The surface this nanobody covers is mostly helical: a patch of alanines and leucines with acidic side chains at one edge and arginines at another. It belongs to a putative pterin-4-alpha-carbinolamine dehydratase from Actinomycetes.

Target sequence: MSKRTLLTEDEIAAGLAALPDWQREGGAIRRTAETADFRTAIRVVDQVAEAAEELDHHPDIDIRWRTLTFVLSTHSAGGLTGLDLTMAARIDRSLREA

Starting nanobody: QVQLVESGGGLVQAGGSLRLSCAASGYTDNIFAMGWFRQAPGKEREGVAAMLWADDYPLYADSVKGRFTISRDKGKNTVYLQMDSLKPEDTATYYCAALWFIDGESVSLQWGQGTQVTVSS

The two are predicted to dock like this:
Amino acid sequence: MSKRTLLTEDEIAAGLAALPDWQREGGAIRRTAETADFRTAIRVVDQVAEAAEELDHHPDIDIRWRTLTFVLSTHSAGGLTGLDLTMAARIDRSLREA
Amino acid sequence: QVQLVESGGGLVQAGGSLRLSCAASGYTDNIFAMGWFRQAPGKEREGVAAMLWADDYPLYADSVKGRFTISRDKGKNTVYLQMDSLKPEDTATYYCAALWFIDGESVSLQWGQGTQVTVSS
Repeated sequence: MSKRTLLTEDEIAAGLAALPDWQREGGAIRRTAETADFRTAIRVVDQVAEAAEELDHHPDIDIRWRTLTFVLSTHSAGGLTGLDLTMAARIDRSLREA
Repeated sequence: QVQLVESGGGLVQAGGSLRLSCAASGYTDNIFAMGWFRQAPGKEREGVAAMLWADDYPLYADSVKGRFTISRDKGKNTVYLQMDSLKPEDTATYYCAALWFIDGESVSLQWGQGTQVTVSS
């Protein structure tokens, strides 16, 4: 299967069990996180940008002071794919290391 | 194709311990995560613990934090679930699960056959 193959319901459930800070919203997944300060939020966004370029898969990012919201979906597939899970794990890593 | 072989279930008294293991064989490159789910009769399957493979990062359900420990052996593609301070509420069929990338891009999910854990009071 390609990276743009839609995940089955079981795959989504199993993936989200490994991504407990992410919530499913329709055909997307979302995480909101707070960082220590604004500068840290921007550093996290920069790290996420590097990961997104590596994967050629980009989240929607909302920055409100030190609160970040990330939304992931695979628009070309009309739902969630393995790229969404992979990118979510990369975002989680950046947040943990901040 | 990944195949999962589970072991370590059984009957134990409350307060006791069990150690589950799950070995992945077959094509095991690019594992995303391996972990454990459980299902008690009449209840939905719930996540128990998982290991994010790239980071060695453990995750736990709130109901088991402090009592259960997930670990792994990278050389054998094996995860272990050490279950301490077991309670009757932990009684369930425990399933190993693995998510991995087949060709570095595709995701696949495999379940084990399940192993019974029964905690008597």

Residues are numbered sequentially along each chain, not by an antibody scheme. At the start, the binder's Phe32 in CDR1 rests on target Leu19, Leu85 and Ala89, while framework Phe37 covers target Ala14 and Ala17. CDR2 meets target Ala18, Pro20, Arg93 and Arg96, and CDR3 lies along target Leu7, Asp10, Glu11 and Ala14.

Each mutant is made from the best design so far, the incumbent, and compared with it. However believable they seem, the structures and binding effects here are computed, not measured.

What happens when CDR3 leucine 99 is changed to valine?

Result: Predicted binding is reduced. Leu99 lies against target Glu11, and the mutant cannot be placed reliably on the target. The shorter valine may fail to reach the helix.

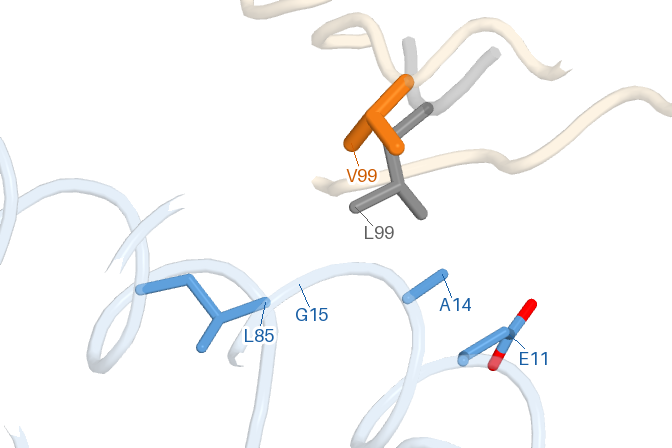
Leucine 99 to valine, with the old side chain gray, the new one orange, and target Glu11, Ala14, Gly15 and Leu85 blue. Dashes in these pictures mark polar contacts in a single prediction; some don't hold up in repeat predictions, and the text doesn't count them.

How does leucine 109 to methionine, also in CDR3, fare?

Result: Predicted affinity falls sharply. Leu109 nestles among target Asp10, Glu11 and Ala14, whereas methionine yields no convincing complex. Both are hydrophobic, so leucine's branched shape probably matters.

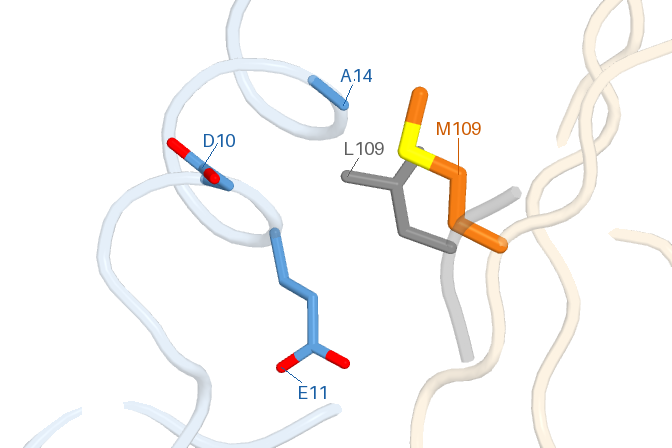
Leucine 109 to methionine, beside target Asp10, Glu11 and Ala14.

What about leucine 109 to tyrosine?

Result: The calculation strongly disfavors it. Leucine's fit against target Asp10, Glu11 and Ala14 gives way to an uncertain binding position. The ring may be too bulky for this spot.

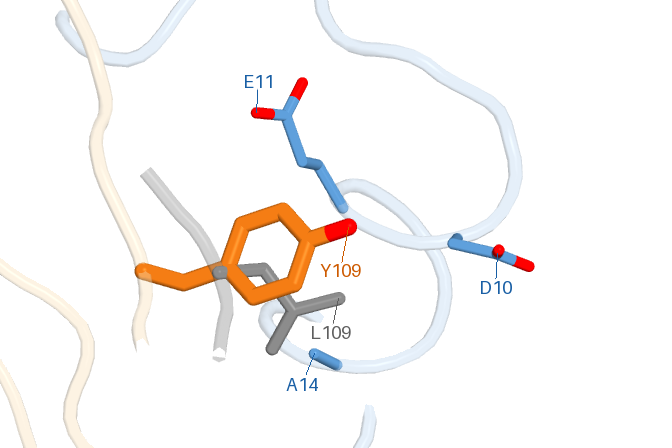
Leucine 109 to tyrosine, with target Asp10, Glu11 and Ala14.

In CDR2, what does leucine 52 to valine do?

Result: It brings a predicted loss. Leu52 touches target Ala18, and with valine no dependable arrangement emerges. This position may need a longer side chain.

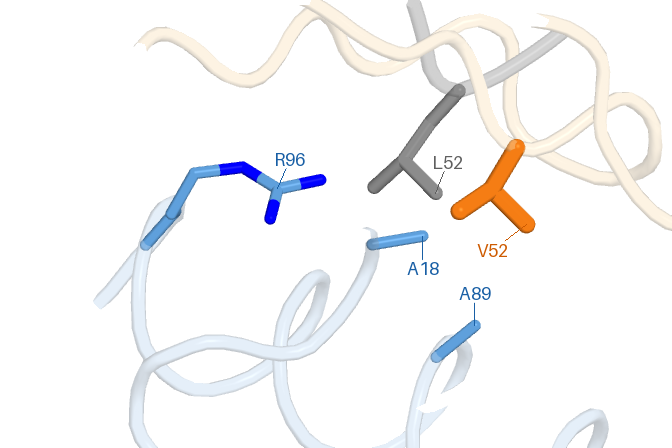
Leucine 52 to valine, near target Ala18, Ala89 and Arg96.

What follows from changing CDR3 glutamate 105 to proline?

Result: Predicted binding is greatly improved, and this mutant becomes the incumbent. Glu105 only grazes target Ser2 and Lys3. Pro105 sits against target Leu83, and its backbone forms a hydrogen bond with that of target Gly82. Proline restricts backbone rotation, so it may hold the loop in a shape suited to both contacts.

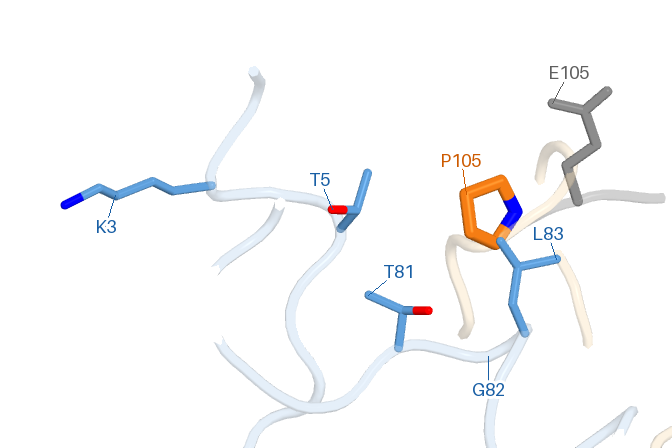
Glutamate 105 to proline, with target Lys3, Thr5, Thr81, Gly82 and Leu83.

With Pro105 in place, what is the effect of leucine 109 to asparagine?

Result: It is predicted to be highly deleterious. Leucine covers target Ala14 and adjoining parts of Asp10 and Glu11, but the mutant has no settled position. Asparagine is branched too, yet its polar amide is probably a poor replacement for that hydrocarbon surface.

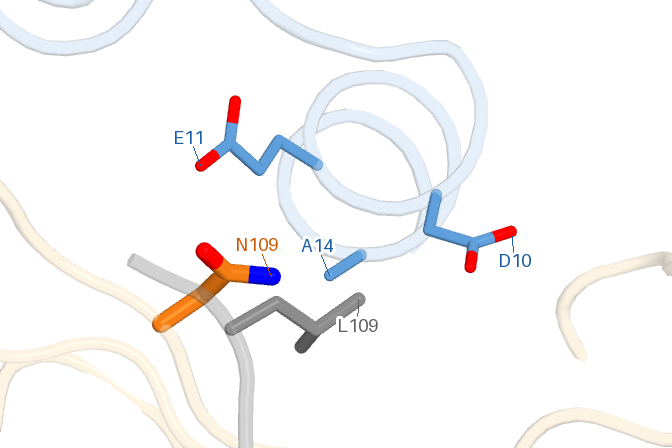
Leucine 109 to asparagine, facing target Asp10, Glu11 and Ala14.

What if leucine 52 to asparagine, tyrosine 57 to serine and phenylalanine 101 to serine come together?

Result: The predicted loss is large. In the incumbent, CDR2 Leu52 and Tyr57 meet target Ala18 and Arg96 respectively, and CDR3 Phe101 covers target Gly82. With smaller, polar replacements, the complex cannot be modelled with confidence. Lost packing is a likely cause, though no single substitution can be blamed.

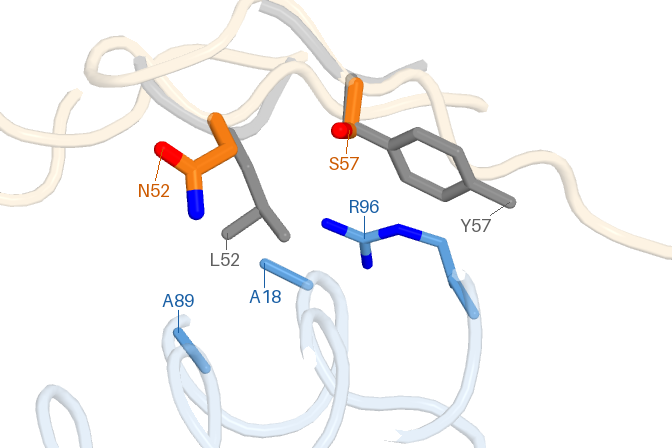
Leucine 52 to asparagine and tyrosine 57 to serine, overlaid on the earlier design's pose near target Ala18, Ala89 and Arg96.

How does proline 105 to leucine compare?

Result: Predicted affinity falls steeply. Proline's contacts with target Gly82 and Leu83 are replaced by no trustworthy binding mode. Hydrophobicity alone seems insufficient, which supports a role for proline's ring in shaping the loop.

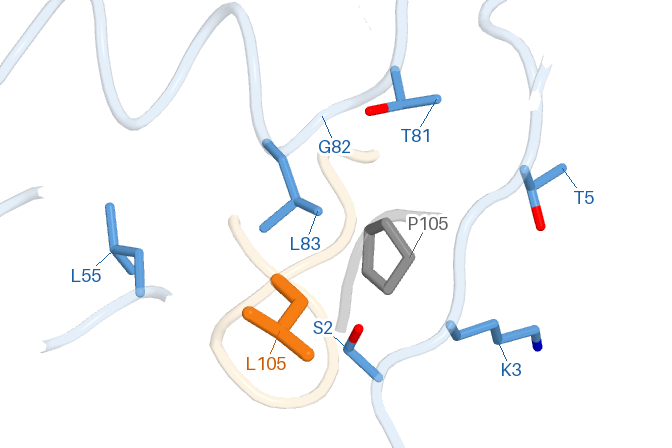
Proline 105 to leucine, among target residues including Thr81, Gly82 and Leu83.

What comes of serine 108 to valine in CDR3?

Result: Predicted binding is much reduced. Ser108 merely brushes target Glu11, yet the mutant's placement becomes unreliable. So slight a contact does not explain the loss.

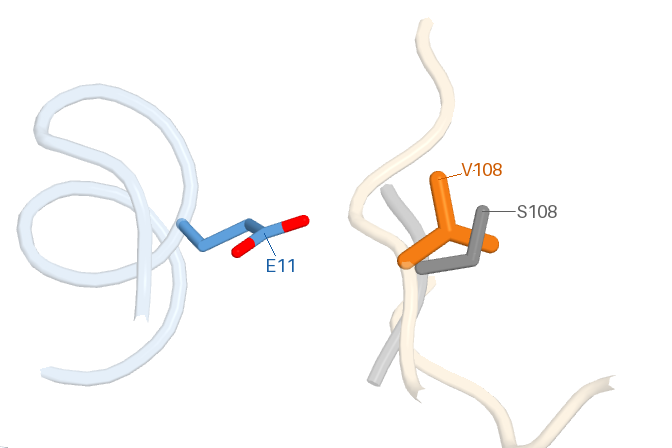
Serine 108 to valine, superimposed on the earlier design's pose beside target Glu11.

What is the joint effect of alanine 33 to leucine, phenylalanine 101 to leucine and leucine 109 to threonine?

Result: The combination is strongly disfavored by the calculation. Beforehand, CDR1 Ala33 skims target Ala18, the binder's Phe101 covers target Gly82, and its Leu109 meets target Asp10, Glu11 and Ala14. Afterward, no clear interface is found. The sensitivity of position 109 makes it a suspect, but the three effects cannot be separated.

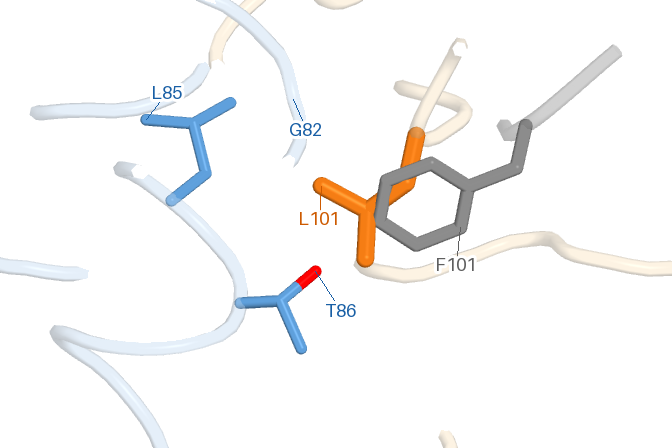
Phenylalanine 101 to leucine, laid onto the earlier design's pose with target Gly82, Leu85 and Thr86.

How does the design respond to leucine 52 to arginine?

Result: Predicted affinity rises, and Arg52 joins Pro105 in the incumbent. Where leucine simply touches target Ala18, arginine hydrogen-bonds to that residue's backbone and reaches target Asp92 to form a salt bridge. These gains apparently outweigh the nearby positive charge of target Arg96.

Other contacts shift too. The binder's Gly104 gains a backbone hydrogen bond with target Leu83, its Phe32 trades target Ala89 for Ala18, and its Asp55 loses a salt bridge with target Arg93.

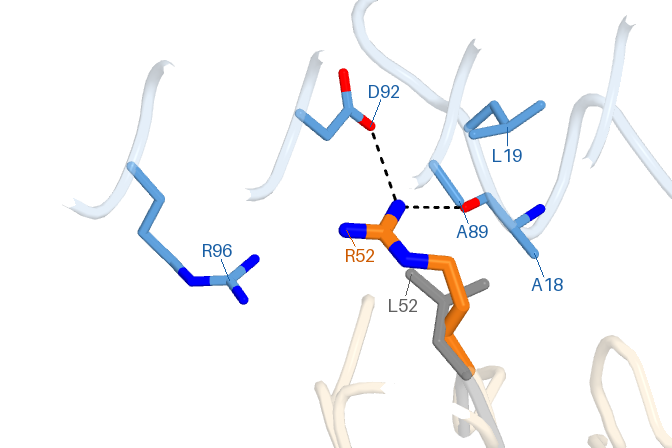
Leucine 52 to arginine, with target Ala18, Leu19, Ala89, Asp92 and Arg96.

In CDR1, what does phenylalanine 32 to lysine do?

Result: It causes a large predicted loss. Phe32 lies across target Gly15, Ala18, Leu19 and Leu85, while the lysine mutant finds no well-defined seat. Burying a charge against this nonpolar patch is probably costly.

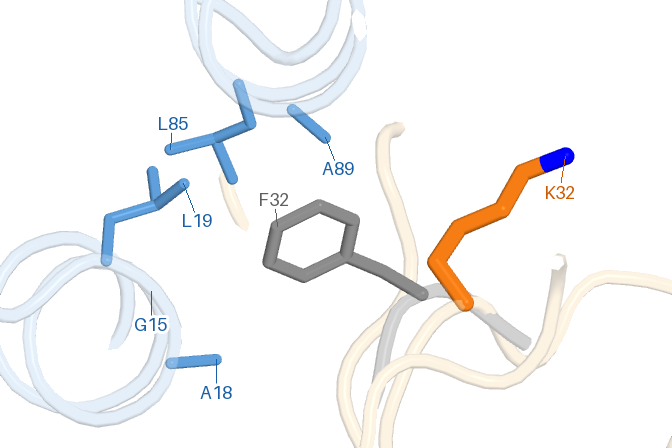
Phenylalanine 32 to lysine, overlaid on the earlier design's pose by target Gly15, Ala18, Leu19 and Leu85.

And alanine 54 to glutamate in CDR2?

Result: Predicted binding is essentially unchanged, so the incumbent stays. Ala54 scarcely reaches target Arg93, whereas Glu54 forms a salt bridge with target Arg90. The binder's Arg52 also picks up target Ala89. An exposed ion pair may barely repay the cost of displacing water from its charges.

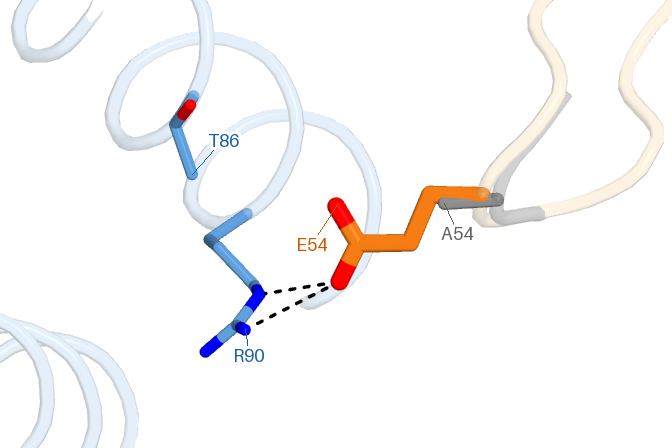
Alanine 54 to glutamate, near target Thr86 and Arg90.

What happens with leucine 109 to histidine?

Result: Predicted binding is sharply reduced. His109 keeps none of leucine's steady contacts with target Asp10, Glu11 and Ala14. The binder's Phe37 and Ala50 also part from target Ala14 and Ala18, and its Gly104 loses the hydrogen bond to target Leu83. New contacts with those alanines from binder Leu99 and Arg52 apparently cannot compensate.

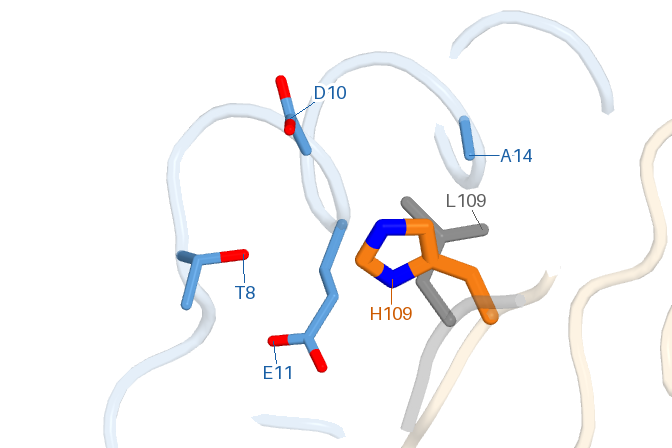
Leucine 109 to histidine, with target Thr8, Asp10, Glu11 and Ala14.

Where does leucine 109 to phenylalanine lead?

Result: It is predicted to be strongly deleterious. Unlike leucine, Phe109 makes no lasting contact with the target. The binder's Arg52 and Asp55 gain some packing, but its Phe32 and Ala50 leave target Ala18, and its Phe37 leaves target Ala14. Even a nonpolar ring seems to fit poorly here.

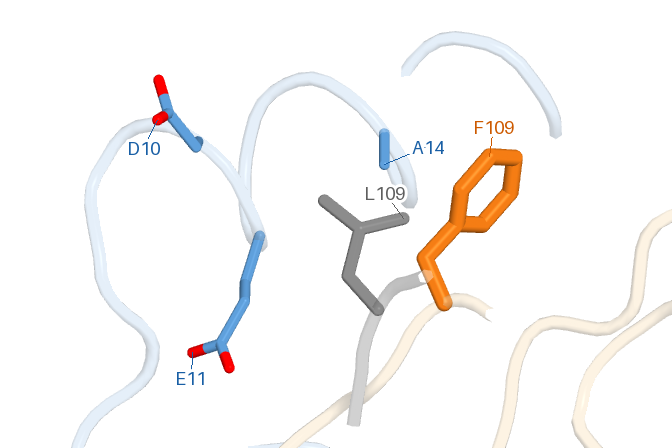
Leucine 109 to phenylalanine, beside target Asp10, Glu11 and Ala14.

What do threonine 28 to isoleucine, alanine 33 to phenylalanine and alanine 54 to glutamate do together?

Result: They give a predicted gain, and all three enter the incumbent. In CDR1, position 28 has no steady target contact before or after. Phe33 covers target Ala14 and Ala18, where alanine only skims the latter, and Glu54 again pairs with target Arg90. The binder's Arg52 gains target Ala89, while its Phe32 gives up target Ala18.

Since Glu54 alone is predicted to be neutral, the ring filling space above two small alanines is a tempting explanation, but no mutant isolates it.

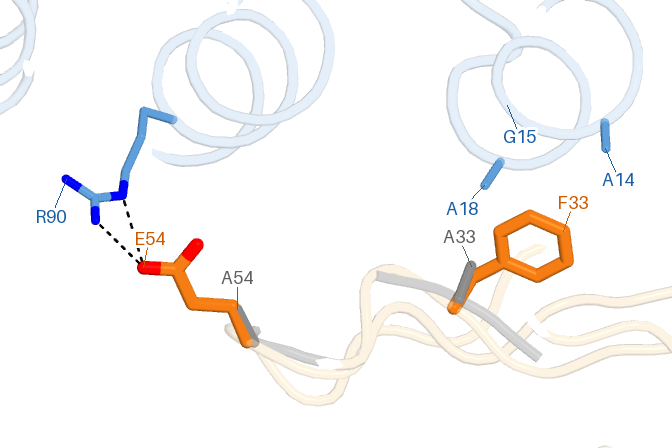
Alanine 33 to phenylalanine and alanine 54 to glutamate, with target Ala14, Gly15, Ala18 and Arg90.

What is the effect of arginine 52 to glycine?

Result: Predicted affinity falls a long way. Arginine links the backbone of target Ala18 with target Ala89 and Asp92, and the glycine mutant cannot be positioned with any assurance. Losing that span is the likely reason, perhaps along with a looser loop.

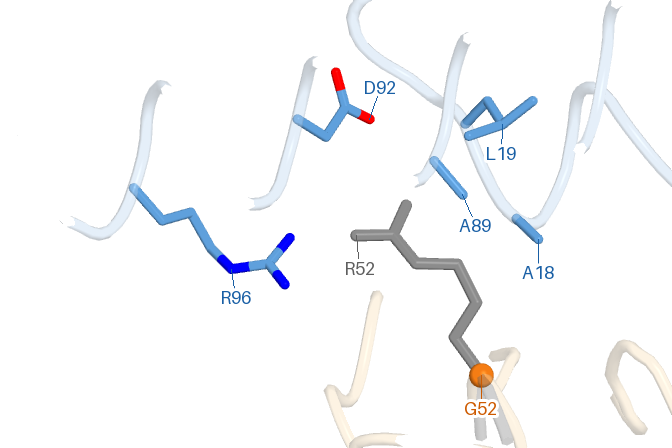
Arginine 52 to glycine, near target Ala18, Ala89, Asp92 and Arg96.

How does tyrosine 57 to phenylalanine fare?

Result: It is predicted to be about neutral, and the incumbent keeps tyrosine. Either ring rests against target Arg96, suggesting that the hydroxyl contributes little.

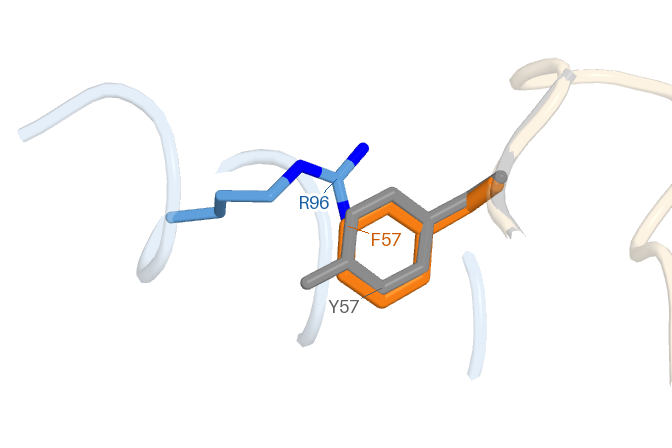
Tyrosine 57 to phenylalanine, beside target Arg96.

The best design overall carries threonine 28 to isoleucine, alanine 33 to phenylalanine, leucine 52 to arginine, alanine 54 to glutamate and glutamate 105 to proline. Its predicted binding is greatly improved over the start, and its interface is modelled with confidence.

Final nanobody: QVQLVESGGGLVQAGGSLRLSCAASGYIDNIFFMGWFRQAPGKEREGVAAMRWEDDYPLYADSVKGRFTISRDKGKNTVYLQMDSLKPEDTATYYCAALWFIDGPSVSLQWGQGTQVTVSS

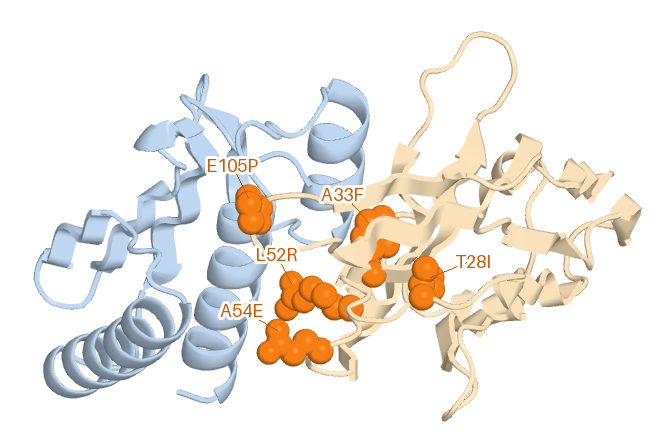
The whole final complex, with the target pale blue, the binder pale orange and side chains that differ from the start as orange spheres.

Against this target, the predictions favor a binder with hydrophobic cover for the helices: Phe32 over target Leu19 and Leu85, Leu99 against target Glu11 and Leu85, and especially Leu109 beside target Asp10, Glu11 and Ala14. They also favor proline at binder position 105, next to target Gly82 and Leu83, and arginine at 52, long enough to join the target's Ala18 backbone to Asp92. Binder Phe33 over the target's alanines is favored as part of a combination with Ile28 and Glu54, and either tyrosine or phenylalanine serves at 57.

The calculations argue against shortening binder residues 52 or 99, putting lysine at 32 or valine at 108, and replacing Pro105 or Leu109, even with another hydrophobic residue. An added salt bridge to target Arg90 is, by itself, predicted to offer little.